The target was a DUF433 domain-containing protein from the Terrabacteria group.

Target sequence: MTLTVVAETAPLRENDGVMLVGNTRVPLDTVITVFNQGMTAEEIVCRYPSLNLADVYGTISFYLNHQEEVEIYLEKRRRQSQEIRVMNQTRFDSKVLRDRLLARKTDY

Starting antibody Fv, numbered sequentially along each chain: VH: EVQLQQSGAELVRPGASVKLSCTASGFTITEYGIHWVKQRPEQGLEWIGRIFPKLSSARYAPKFQDKATITADTSSNTAYLQLSSLTSEDTAVYYCTRWYEDYYLLDAYWGQGTTLTVSS VL: DIQMTQTTSSLSASLGDRVTISCRASQDVRYNLNWYQQKPDGTVKLLIYYADYLRSGVPSRFSGSGSGTDYSLTISNLEQEDIATYFCQQAYRAAFTFGGGTKLEIK

Folding the sequences together gives this model.
């Protein structure tokens, strides 16, 4: 009896410039941020129940093997979010900005 | 309104243990991380650790691994910090904080602090 | 652990001044840098998160800047209520360490 070893594709998909984990709406951004803060994969799944554990470990593995590339991606994403927040404050009050950020939260 | 109400000041003897409490109102602690921070006079702030109450999962800074135990009781919406084998180095103000974070939003609310005095 | 350094332990400034408080990390924290205000009564509030995001309800005279290992908090048009100690904190990797604080006094 022989175990066949194959390369696994990272459980990431792109939607409109945003990398998402598995078949969920949870961004790569979220998983890596909380992982760096010391959450285990099990805690991550508990907090974001749409994720499955294998996809979380696969995402972490991809990050650990591609740290610089992923960090560059995350920095670009953060700057995009900052630009949206600043734009909304100059046209709308902070309530509008918070509502848009909370709408992103509910997609998790 | 989000509030964290901490237990009152404690005066304890060296070698004893103490359990400090942090009761949440305006939110349910199971949806957040609860962190504990120590502040001694003329010393900065020190992160002790945190708990995710939903899993009863606590993590500690290495310095506090053998000193502190963080727990939560979801039925009373309360987090606890237990400190063991107290010495004068444990005399400090202890804060609990509620953390929310994703990549785009971080927020933190702090309790009022609890003064612990360890004295002969 | 990532060490956070605030080399200025105290500052004196006049009302209406612009002051800048510096914070340095021992390694790149990728904008995961918070600023807190501790009033003399011990009350602590978050001011700035992700280096330059102003928390809702914080006066716009507060701002953050920086990248990599070097970050700053700026207070423009200094007011009496700004008497406090200011702490930076990295939130990049646990343990989430703090700077030693900068005590701001109005002369």
């Amino acid at each position: 009896m022989t175990l066949t070893v194959v390369a696994e594709t990272a459980p990431l998909r792109e939607n409109d410039g945003v990398m998402l984990v598995g078949n969920t709406r949870v961004p790569l951004d979220t998983v890596i941020t909380v992982f760096n803060q010391g959450m285990t994969a099990e805690e991550i799944v508990c907090r974001y129940p749409s994720l499955n554990l294998a996809d979380v470990y696969g995402t972490i593995s991809f990050y650990l093997n591609h740290q610089e590339e992923v960090e560059i991606y995350l920095e670009k994403r953060r700057r995009q979010s900052q630009e949206i927040r600043v734009m909304n404050q100059t046209r709308f009050d902070s309530k509008v900005l918070r509502d848009r950020l909370l709408a992103r939260k509910t997609d998790y | 309104e989000v509030q964290l109400q901490q237990s009152g000041a404690e005066l304890v003897r060296p070698g004893a243990s103490v359990k400090l409490s942090c009761t949440a109102s305006g939110f349910t602690i199971t949806e957040y991380g609860i962190h504990w921070v120590k502040q001694r006079p003329e010393q900065g702030l020190e992160w002790i650790g945190r708990i995710f109450p939903k899993l009863s999962s606590a993590r500690y800074a290495p310095k506090f691994q053998d000193k502190a135990t963080i727990t939560a009781d979801t039925s009373s919406n309360t987090a606890y910090l237990q400190l063991s084998s107290l010495t004068s180095e444990d005399t400090a103000v202890y804060y609990c904080t509620r953390w929310y974070e994703d990549y785009y939003l971080l927020d933190a609310y702090w309790g009022q602090g609890t003064t612990l005095t360890v004295s002969s | 652990d990532i060490q956070m350094t605030q080399t200025t332990s105290s500052l004196s400034a006049s009302l209406g001044d612009r002051v800048t408080i510096s914070c340095r990390a021992s390694q790149d924290v990728r904008y995961n840098l918070n600023w807190y205000q501790q009033k003399p009564d011990g009350t602590v509030k978050l001011l700035i998160y992700y280096a330059d995001y102003l928390r809702s309800g914080v006066p716009s005279r507060f701002s953050g800047s920086g990248s990599g290992t070097d970050y700053s908090l700026t207070i423009s048009n200094l007011e009496q209520e700004d008497i406090a100690t200011y702490f930076c904190q990295q939130a990049y990797r646990a343990a989430f360490t703090f700077g030693g604080g900068t005590k701001l006094e109005i002369k």

All structures and binding effects described here came from computational prediction, not from laboratory measurement.

## Round 1: VH 101 and VL 53

Given VH Glu101Leu/VL Tyr53Asn, predicted binding stayed level. In CDR-H3, Glu101 had hydrogen-bonded to target Gln37, whereas leucine, with no polar side-chain atoms, only grazed target Arg47. In CDR-L2, the shorter asparagine loosened the tyrosine's contact with target Gln82 and Arg85. The contacts did not explain why these losses were tolerated. The starting design remained the baseline.

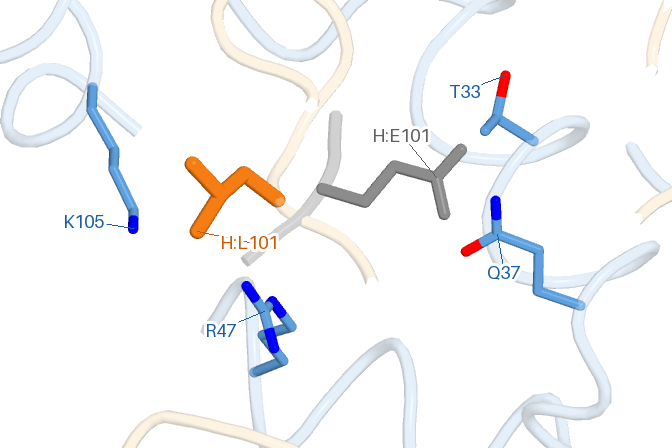
VH Glu101Leu near target Gln37 and Arg47, with the old side chain gray, the new one orange and target residues blue. These views use one predicted model apiece and draw its polar contacts as dashes; the discussion ignores those that don't recur across predictions.

## Round 2: VH 57 and VL 30

VH Ser57Trp/VL Arg30Thr reduced predicted binding. Ser57 in CDR-H2 had hydrogen-bonded to target Glu43, and Arg30 in CDR-L1 had formed salt bridges with target Glu68 and Glu75. The variant could not be placed reliably on the target, so its contacts were unknown. Crowding by tryptophan or the loss of positive charge could have been responsible, and neither mutation was kept.

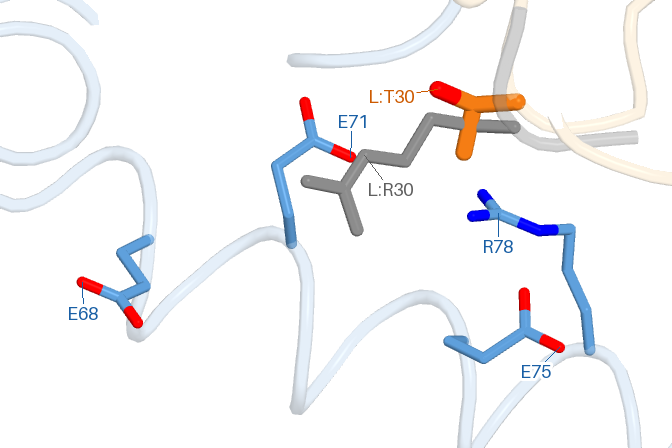
VL Arg30Thr beside target Glu68, Glu71 and Glu75.

## Round 3: VH 102

Predicted affinity for the VH Asp102Ile variant went up. The CDR-H3 aspartate had rested against target Tyr108, while isoleucine lay against target Lys105. A hydrophobic side chain may have suited the hydrocarbon stretch of that lysine, at least in this loop arrangement. The variant became the baseline.

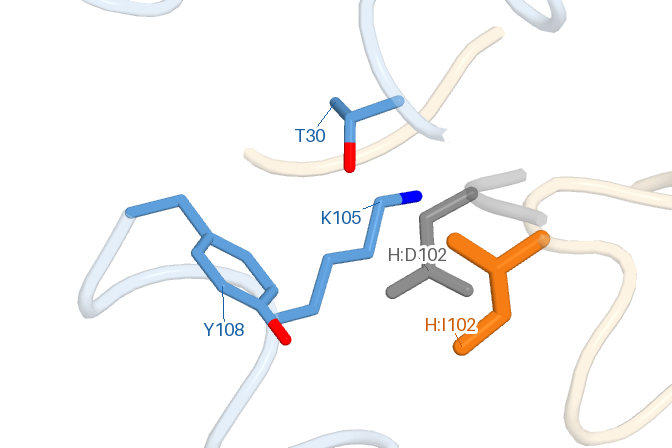
VH Asp102Ile with target Thr30, Lys105 and Tyr108.

## Round 4: VL 53

With VL Tyr53Arg, modelled binding held steady. Tyrosine had leaned on target Arg78 and Gln82. Arginine kept the Gln82 contact and hydrogen-bonded to the Arg78 backbone, but brought its positive charge close to target Arg85. The new bond and the repulsion may have offset each other. The baseline was unchanged.

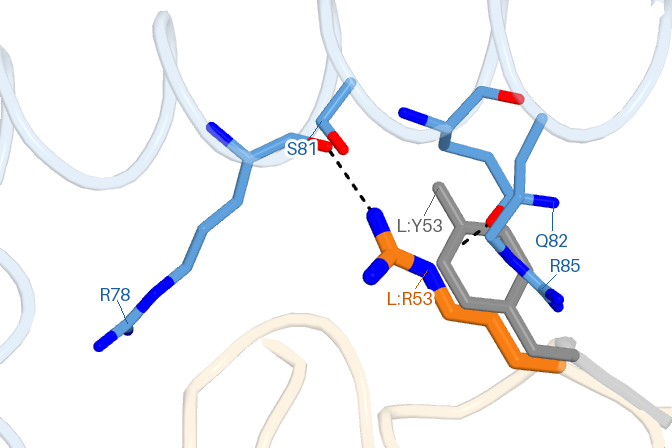
VL Tyr53Arg near target Arg78, Gln82 and Arg85, with the old binder laid onto the new pose.

## Round 5: VL 52 and 94

For VL Asp52Ser/Ala94Ser, the predicted verdict was neutral. Asp52 had no consistent partner in this baseline, and serine found a hydrogen bond to target Arg78. In CDR-L3, however, the backbone-to-backbone bond between Ala94 and target Asn36 gave way to glancing contact. This looked like an even trade, and neither mutation was adopted.

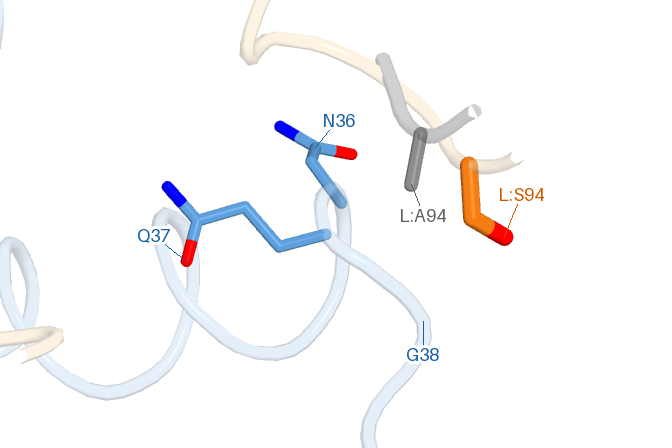
VL Ala94Ser beside target Asn36, Gln37 and Gly38.

## Round 6: VH 31 and 103

Given VH Glu31Leu/Tyr103Gly, predicted binding rose sharply. Position 31 in CDR-H1 kept its backbone hydrogen bond to target Arg47, an interaction that needs no particular side chain. Tyr103 had touched and hydrogen-bonded to target Asp29, whereas glycine bonded through its backbone to target Thr30.

The antibody also repositioned, bringing VH Phe52, Lys54 and Tyr100 against target Glu43, Cys46 and Lys105, respectively, while VL Arg30 lost its salt bridges. Removing a bulky ring may have let CDR-H3 settle more favorably, although neither mutation was tested alone. Both entered the baseline.

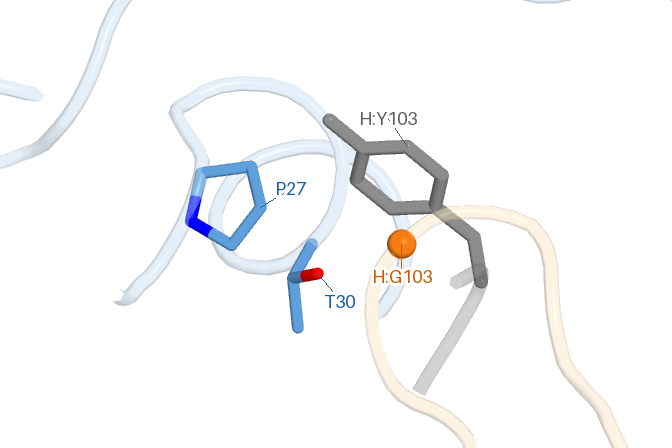
VH Tyr103Gly near target Pro27 and Thr30, with the old binder laid onto the new pose.

## Round 7: VL 53

On this baseline, VL Tyr53Arg reduced predicted binding. The tyrosine now lay along the target helix from Arg78 to Arg85, hydrogen-bonding to Ser81 and the backbones of Arg78 and Gln82. Arginine retained only the Ser81 bond and again approached the like charge of target Arg85. The mutation probably cost more than in round 4 because the tyrosine now had more to lose. It was not kept.

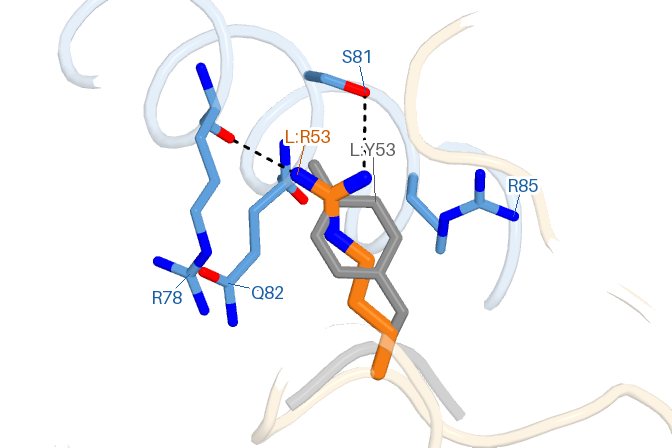
VL Tyr53Arg alongside target Arg78, Ser81, Gln82 and Arg85.

## Round 8: VH 101 and VL 50

Predicted affinity for the VH Glu101Gln/VL Tyr50Lys variant went down. Glutamine kept a backbone bond to target Tyr48 but lost the hydrogen bond to target Gln37, and touched target Thr33 instead of Val34. VL position 50 traded a backbone bond to target Arg78 for a hydrogen bond to Thr33. VH Ile102 also lost contact with target Thr30 and Tyr48, suggesting a disturbed CDR-H3. The baseline stood.

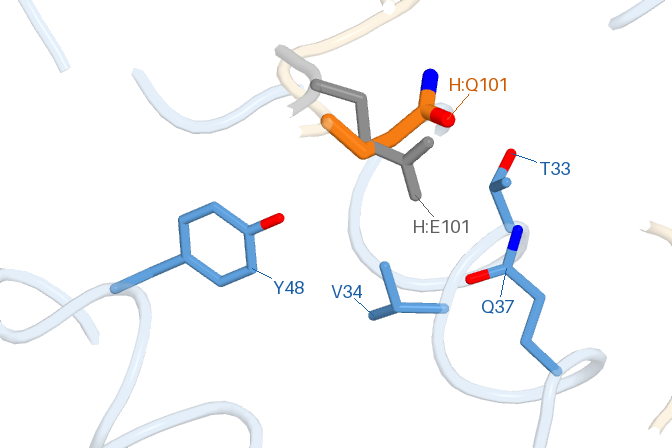
VH Glu101Gln among target Thr33, Val34, Gln37 and Tyr48.

## Round 9: VH 104 and 109

With VH Tyr104Asn/Tyr109Asn, predicted binding weakened. Tyr104 had fitted among target Asp29, Arg77, Arg78 and Ser81, hydrogen-bonding to Asp29 and the Leu74 backbone. The much smaller asparagine managed only a bond to Ser81. Since VH Tyr109 had merely brushed target Arg98, position 104 was the likelier source of the loss. Both tyrosines were retained.

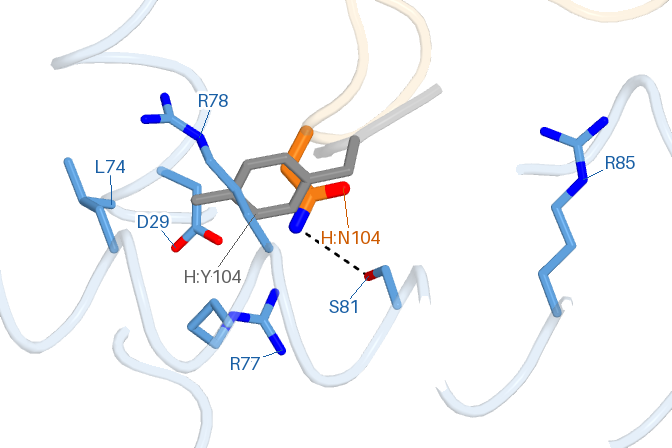
VH Tyr104Asn with target Asp29, Leu74, Arg77, Arg78 and Ser81.

## Round 10: VH 50 and 99

For VH Arg50Lys/Trp99Glu, the predicted verdict was a large loss. Arg50 in CDR-H2 had formed a salt bridge with target Glu43, but lysine only skimmed target Met39. Position 99 in CDR-H3 exchanged a backbone bond to target Arg47 for a salt bridge with it. The antibody shifted, and VH Tyr100 left target Lys105. The new charge pair apparently could not offset the wider disruption, and the variant was discarded.

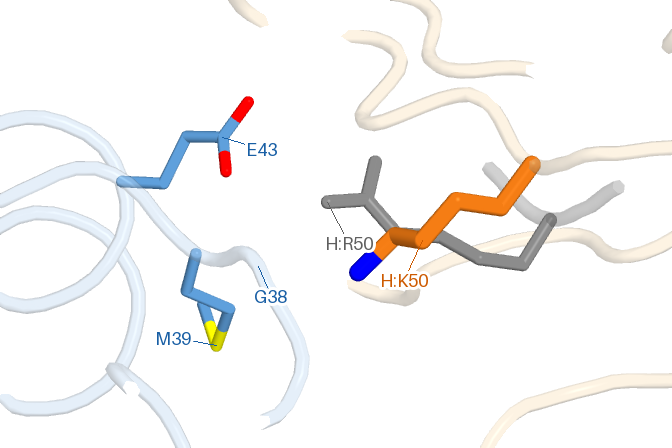
VH Arg50Lys near target Gly38, Met39 and Glu43.

## Round 11: VL 53 and 96

Given VL Tyr53Asn/Phe96Thr, predicted binding dropped. Asparagine replaced the tyrosine's packing and hydrogen bonds with faint contact at target Gln82 and Arg85. In CDR-L3, threonine lost the phenylalanine's contact with target Gln37. The antibody moved, and VL Arg30 regained its salt bridges, but these seemingly did not make up for two missing rings. The baseline was unchanged.

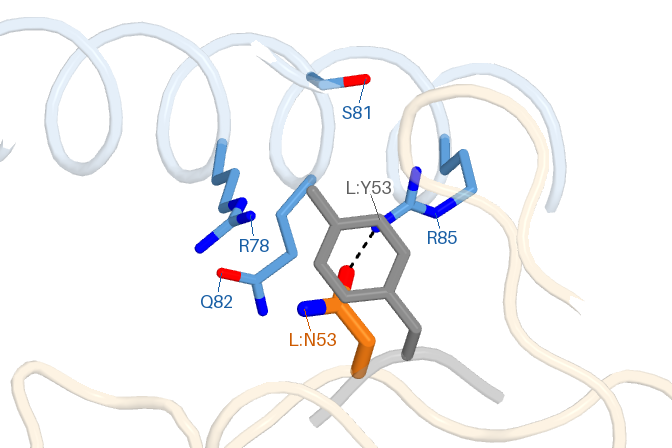
VL Tyr53Asn beside target Arg78, Ser81, Gln82 and Arg85.

## Round 12: VH 100

VH Tyr100Leu reduced predicted binding. The CDR-H3 tyrosine had nestled against target Arg47, Tyr48 and Lys105, while leucine found no stable partner. Neighboring VH Glu101 also lost its bond to target Gln37. An aromatic face can lie along arginine and lysine side chains, and leucine probably lacked the necessary reach and shape. Tyr100 stayed.

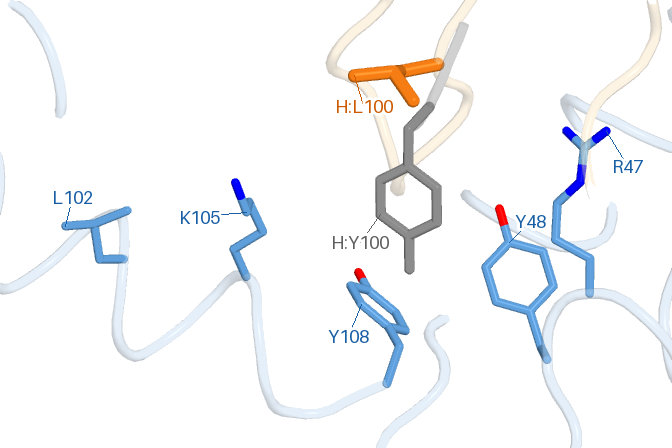
VH Tyr100Leu with target Arg47, Tyr48 and Lys105.

## Round 13: VH 50 and 104

Predicted affinity for the VH Arg50Lys/Tyr104Arg variant went down steeply. This time lysine preserved the salt bridge with target Glu43. Arg104, however, left the tyrosine's site around target Asp29 and Arg77 for target Tyr48 and the similarly charged Arg47, and the binding geometry changed. That displacement was a plausible cause, though Arg50Lys had now appeared in two large losses. Neither mutation was kept.

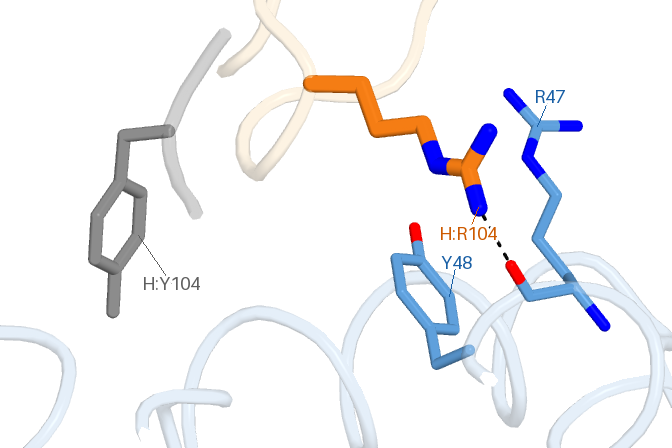
VH Tyr104Arg near target Arg47 and Tyr48, with the old binder laid onto the new pose.

## Round 14: VH 101 and 102

With VH Glu101Asp/Ile102Asp, predicted binding improved. The shorter Asp101 gave up contacts with target Val34 and Tyr48, but kept the hydrogen bond to target Gln37 and now sat against it. Asp102 exchanged isoleucine's contacts with target Thr30, Tyr48 and Tyr108 for a backbone bond to Thr30. Nearby, VH Trp99 gained a bond to Gln37, and VH Arg50 one to the target Gly38 backbone.

The pair became the baseline, reversing the mutation from round 3. The preferred residue at 102 may have depended on its neighbors, or Asp101 may have supplied the gain.

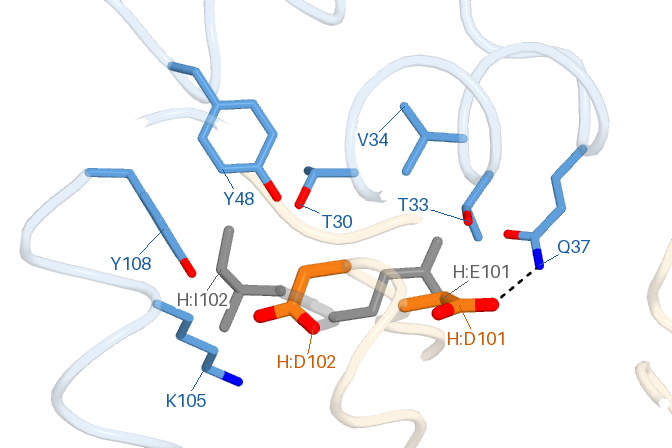
VH Glu101Asp/Ile102Asp with target Thr30, Val34, Gln37, Tyr48 and Tyr108.

## Round 15: VH 104 and VL 53

For VH Tyr104Gly/VL Tyr53Arg, the predicted verdict was a large loss. Tyr104 had covered target Pro27, Asp29 and Arg77, hydrogen-bonding to the last, whereas glycine hardly reached the target. Arg53 traded bonds to the target Arg78 and Gln82 backbones for one to Ser81, again near Arg85. The antibody shifted, and VH Phe52 lost target Cys46 and Arg47. Removing the ring at 104 probably took away an anchor, and the baseline stood.

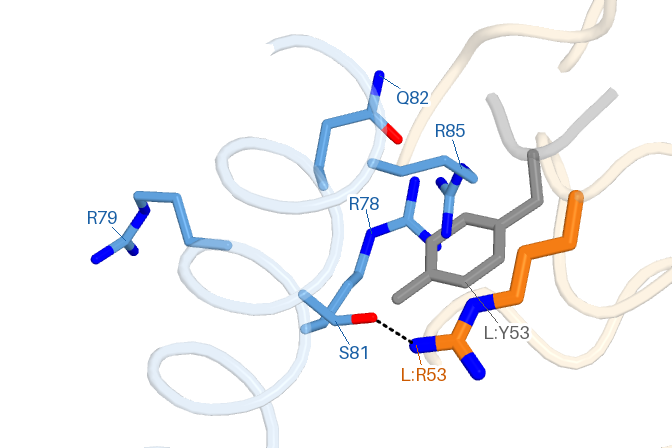
VL Tyr53Arg near target Arg78, Ser81, Gln82 and Arg85.

## Round 16: VH 99

Given VH Trp99Tyr, predicted binding stayed level. Tryptophan had touched and hydrogen-bonded to target Gln37, which tyrosine only brushed. VH Asp101 gained contact with target Thr33, and VL Tyr53 with target Arg78, perhaps compensating. The tryptophan's bond thus seemed dispensable, but Trp99 remained in the baseline.

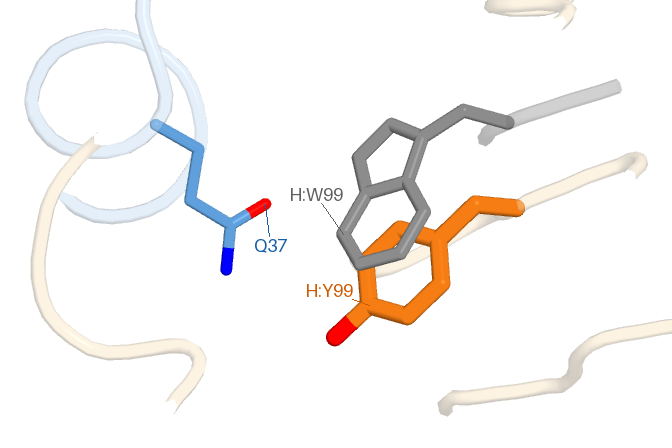
VH Trp99Tyr beside target Gln37.

## Round 17: VH 99 and VL 53

VH Trp99Tyr/VL Tyr53Arg did not appreciably alter predicted binding. Tyr99 again made little contact with target Gln37. Arg53 still lay near target Arg85, but held the Arg78 backbone bond and Gln82 contact, as in round 4. Arginine therefore seemed tolerable when it kept this hold on the helix. Because this pair was neutral, Tyr104Gly also became the stronger suspect in round 15. Neither mutation was adopted.

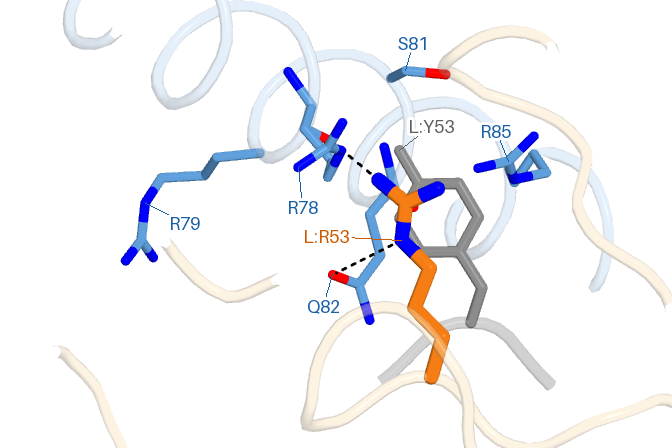
VL Tyr53Arg alongside target Arg78, Gln82 and Arg85.

## Round 18: VH 100

Predicted affinity for the VH Tyr100Leu variant went down. Tyrosine had spanned target Arg47 and Lys105, whereas leucine only grazed Arg47. VH Phe52 also lost Arg47, and VH Tyr104 lost target Pro27. The same result on a different baseline strengthened the inference that hydrophobicity alone was insufficient here. Tyr100 was retained.

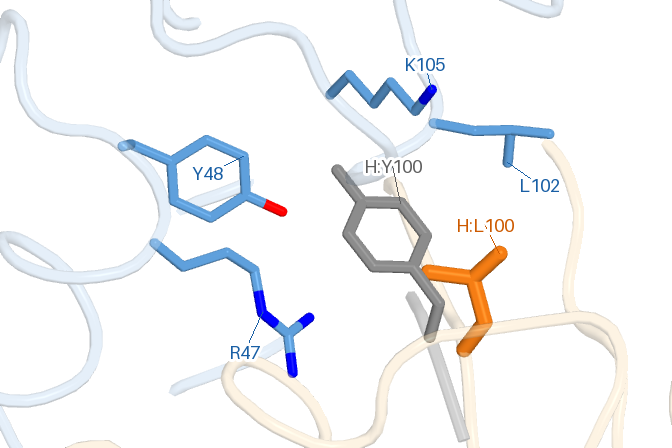
VH Tyr100Leu with target Arg47, Tyr48 and Lys105.

## The final design

The best design came from round 14 and was predicted to bind far better than the start, with a confidently modelled interface. It carried VH Glu31Leu/Glu101Asp/Tyr103Gly, with VH 102 back at aspartate and VL unchanged.

Final sequence: VH: EVQLQQSGAELVRPGASVKLSCTASGFTITLYGIHWVKQRPEQGLEWIGRIFPKLSSARYAPKFQDKATITADTSSNTAYLQLSSLTSEDTAVYYCTRWYDDGYLLDAYWGQGTTLTVSS VL: DIQMTQTTSSLSASLGDRVTISCRASQDVRYNLNWYQQKPDGTVKLLIYYADYLRSGVPSRFSGSGSGTDYSLTISNLEQEDIATYFCQQAYRAAFTFGGGTKLEIK

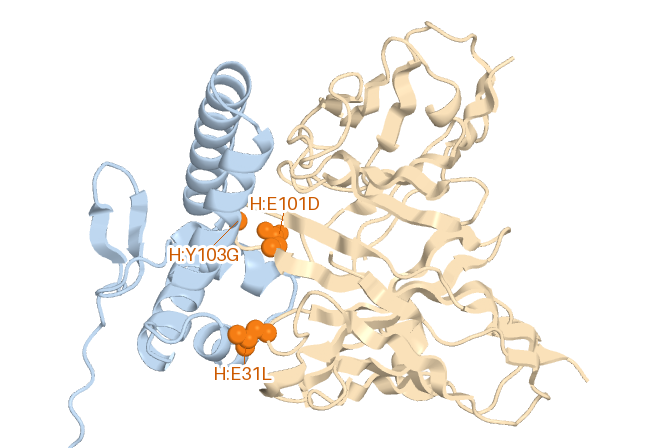
The final complex, with the target pale blue, the binder pale orange and side chains that differ from the start as orange spheres.

The predictions favored aromatic rings at VH 100, against target Arg47 and Lys105, and at VH 104, against target Pro27, Asp29 and Arg77. The evidence was most direct for Tyr100, since Tyr104 was only replaced alongside other mutations. Between them, the preferred loop was small and polar: Asp101 bonded to target Gln37, while Asp102 and Gly103 used their backbones to reach target Thr30 and Arg78.

Around this loop, the favored design placed hydrophobic VH Leu31, Phe52 and Leu55 against target Cys46. Arginines at VH 50 and VL 30 met the acidic patches at target Glu43 and Glu68/Glu75, and little VH Ser57 also bonded to Glu43. VL Phe96 rested against target Gln37, and VL Tyr53 held the helix at target Arg78 and Gln82.

The predictions argued against leucine at VH 100 and against giving up the ring at VH 104. Paired mutations also counselled caution over lysine at VH 50, bulk at VH 57 and loss of charge at VL 30. Positive charge at VL 53, beside target Arg85, was at best tolerated.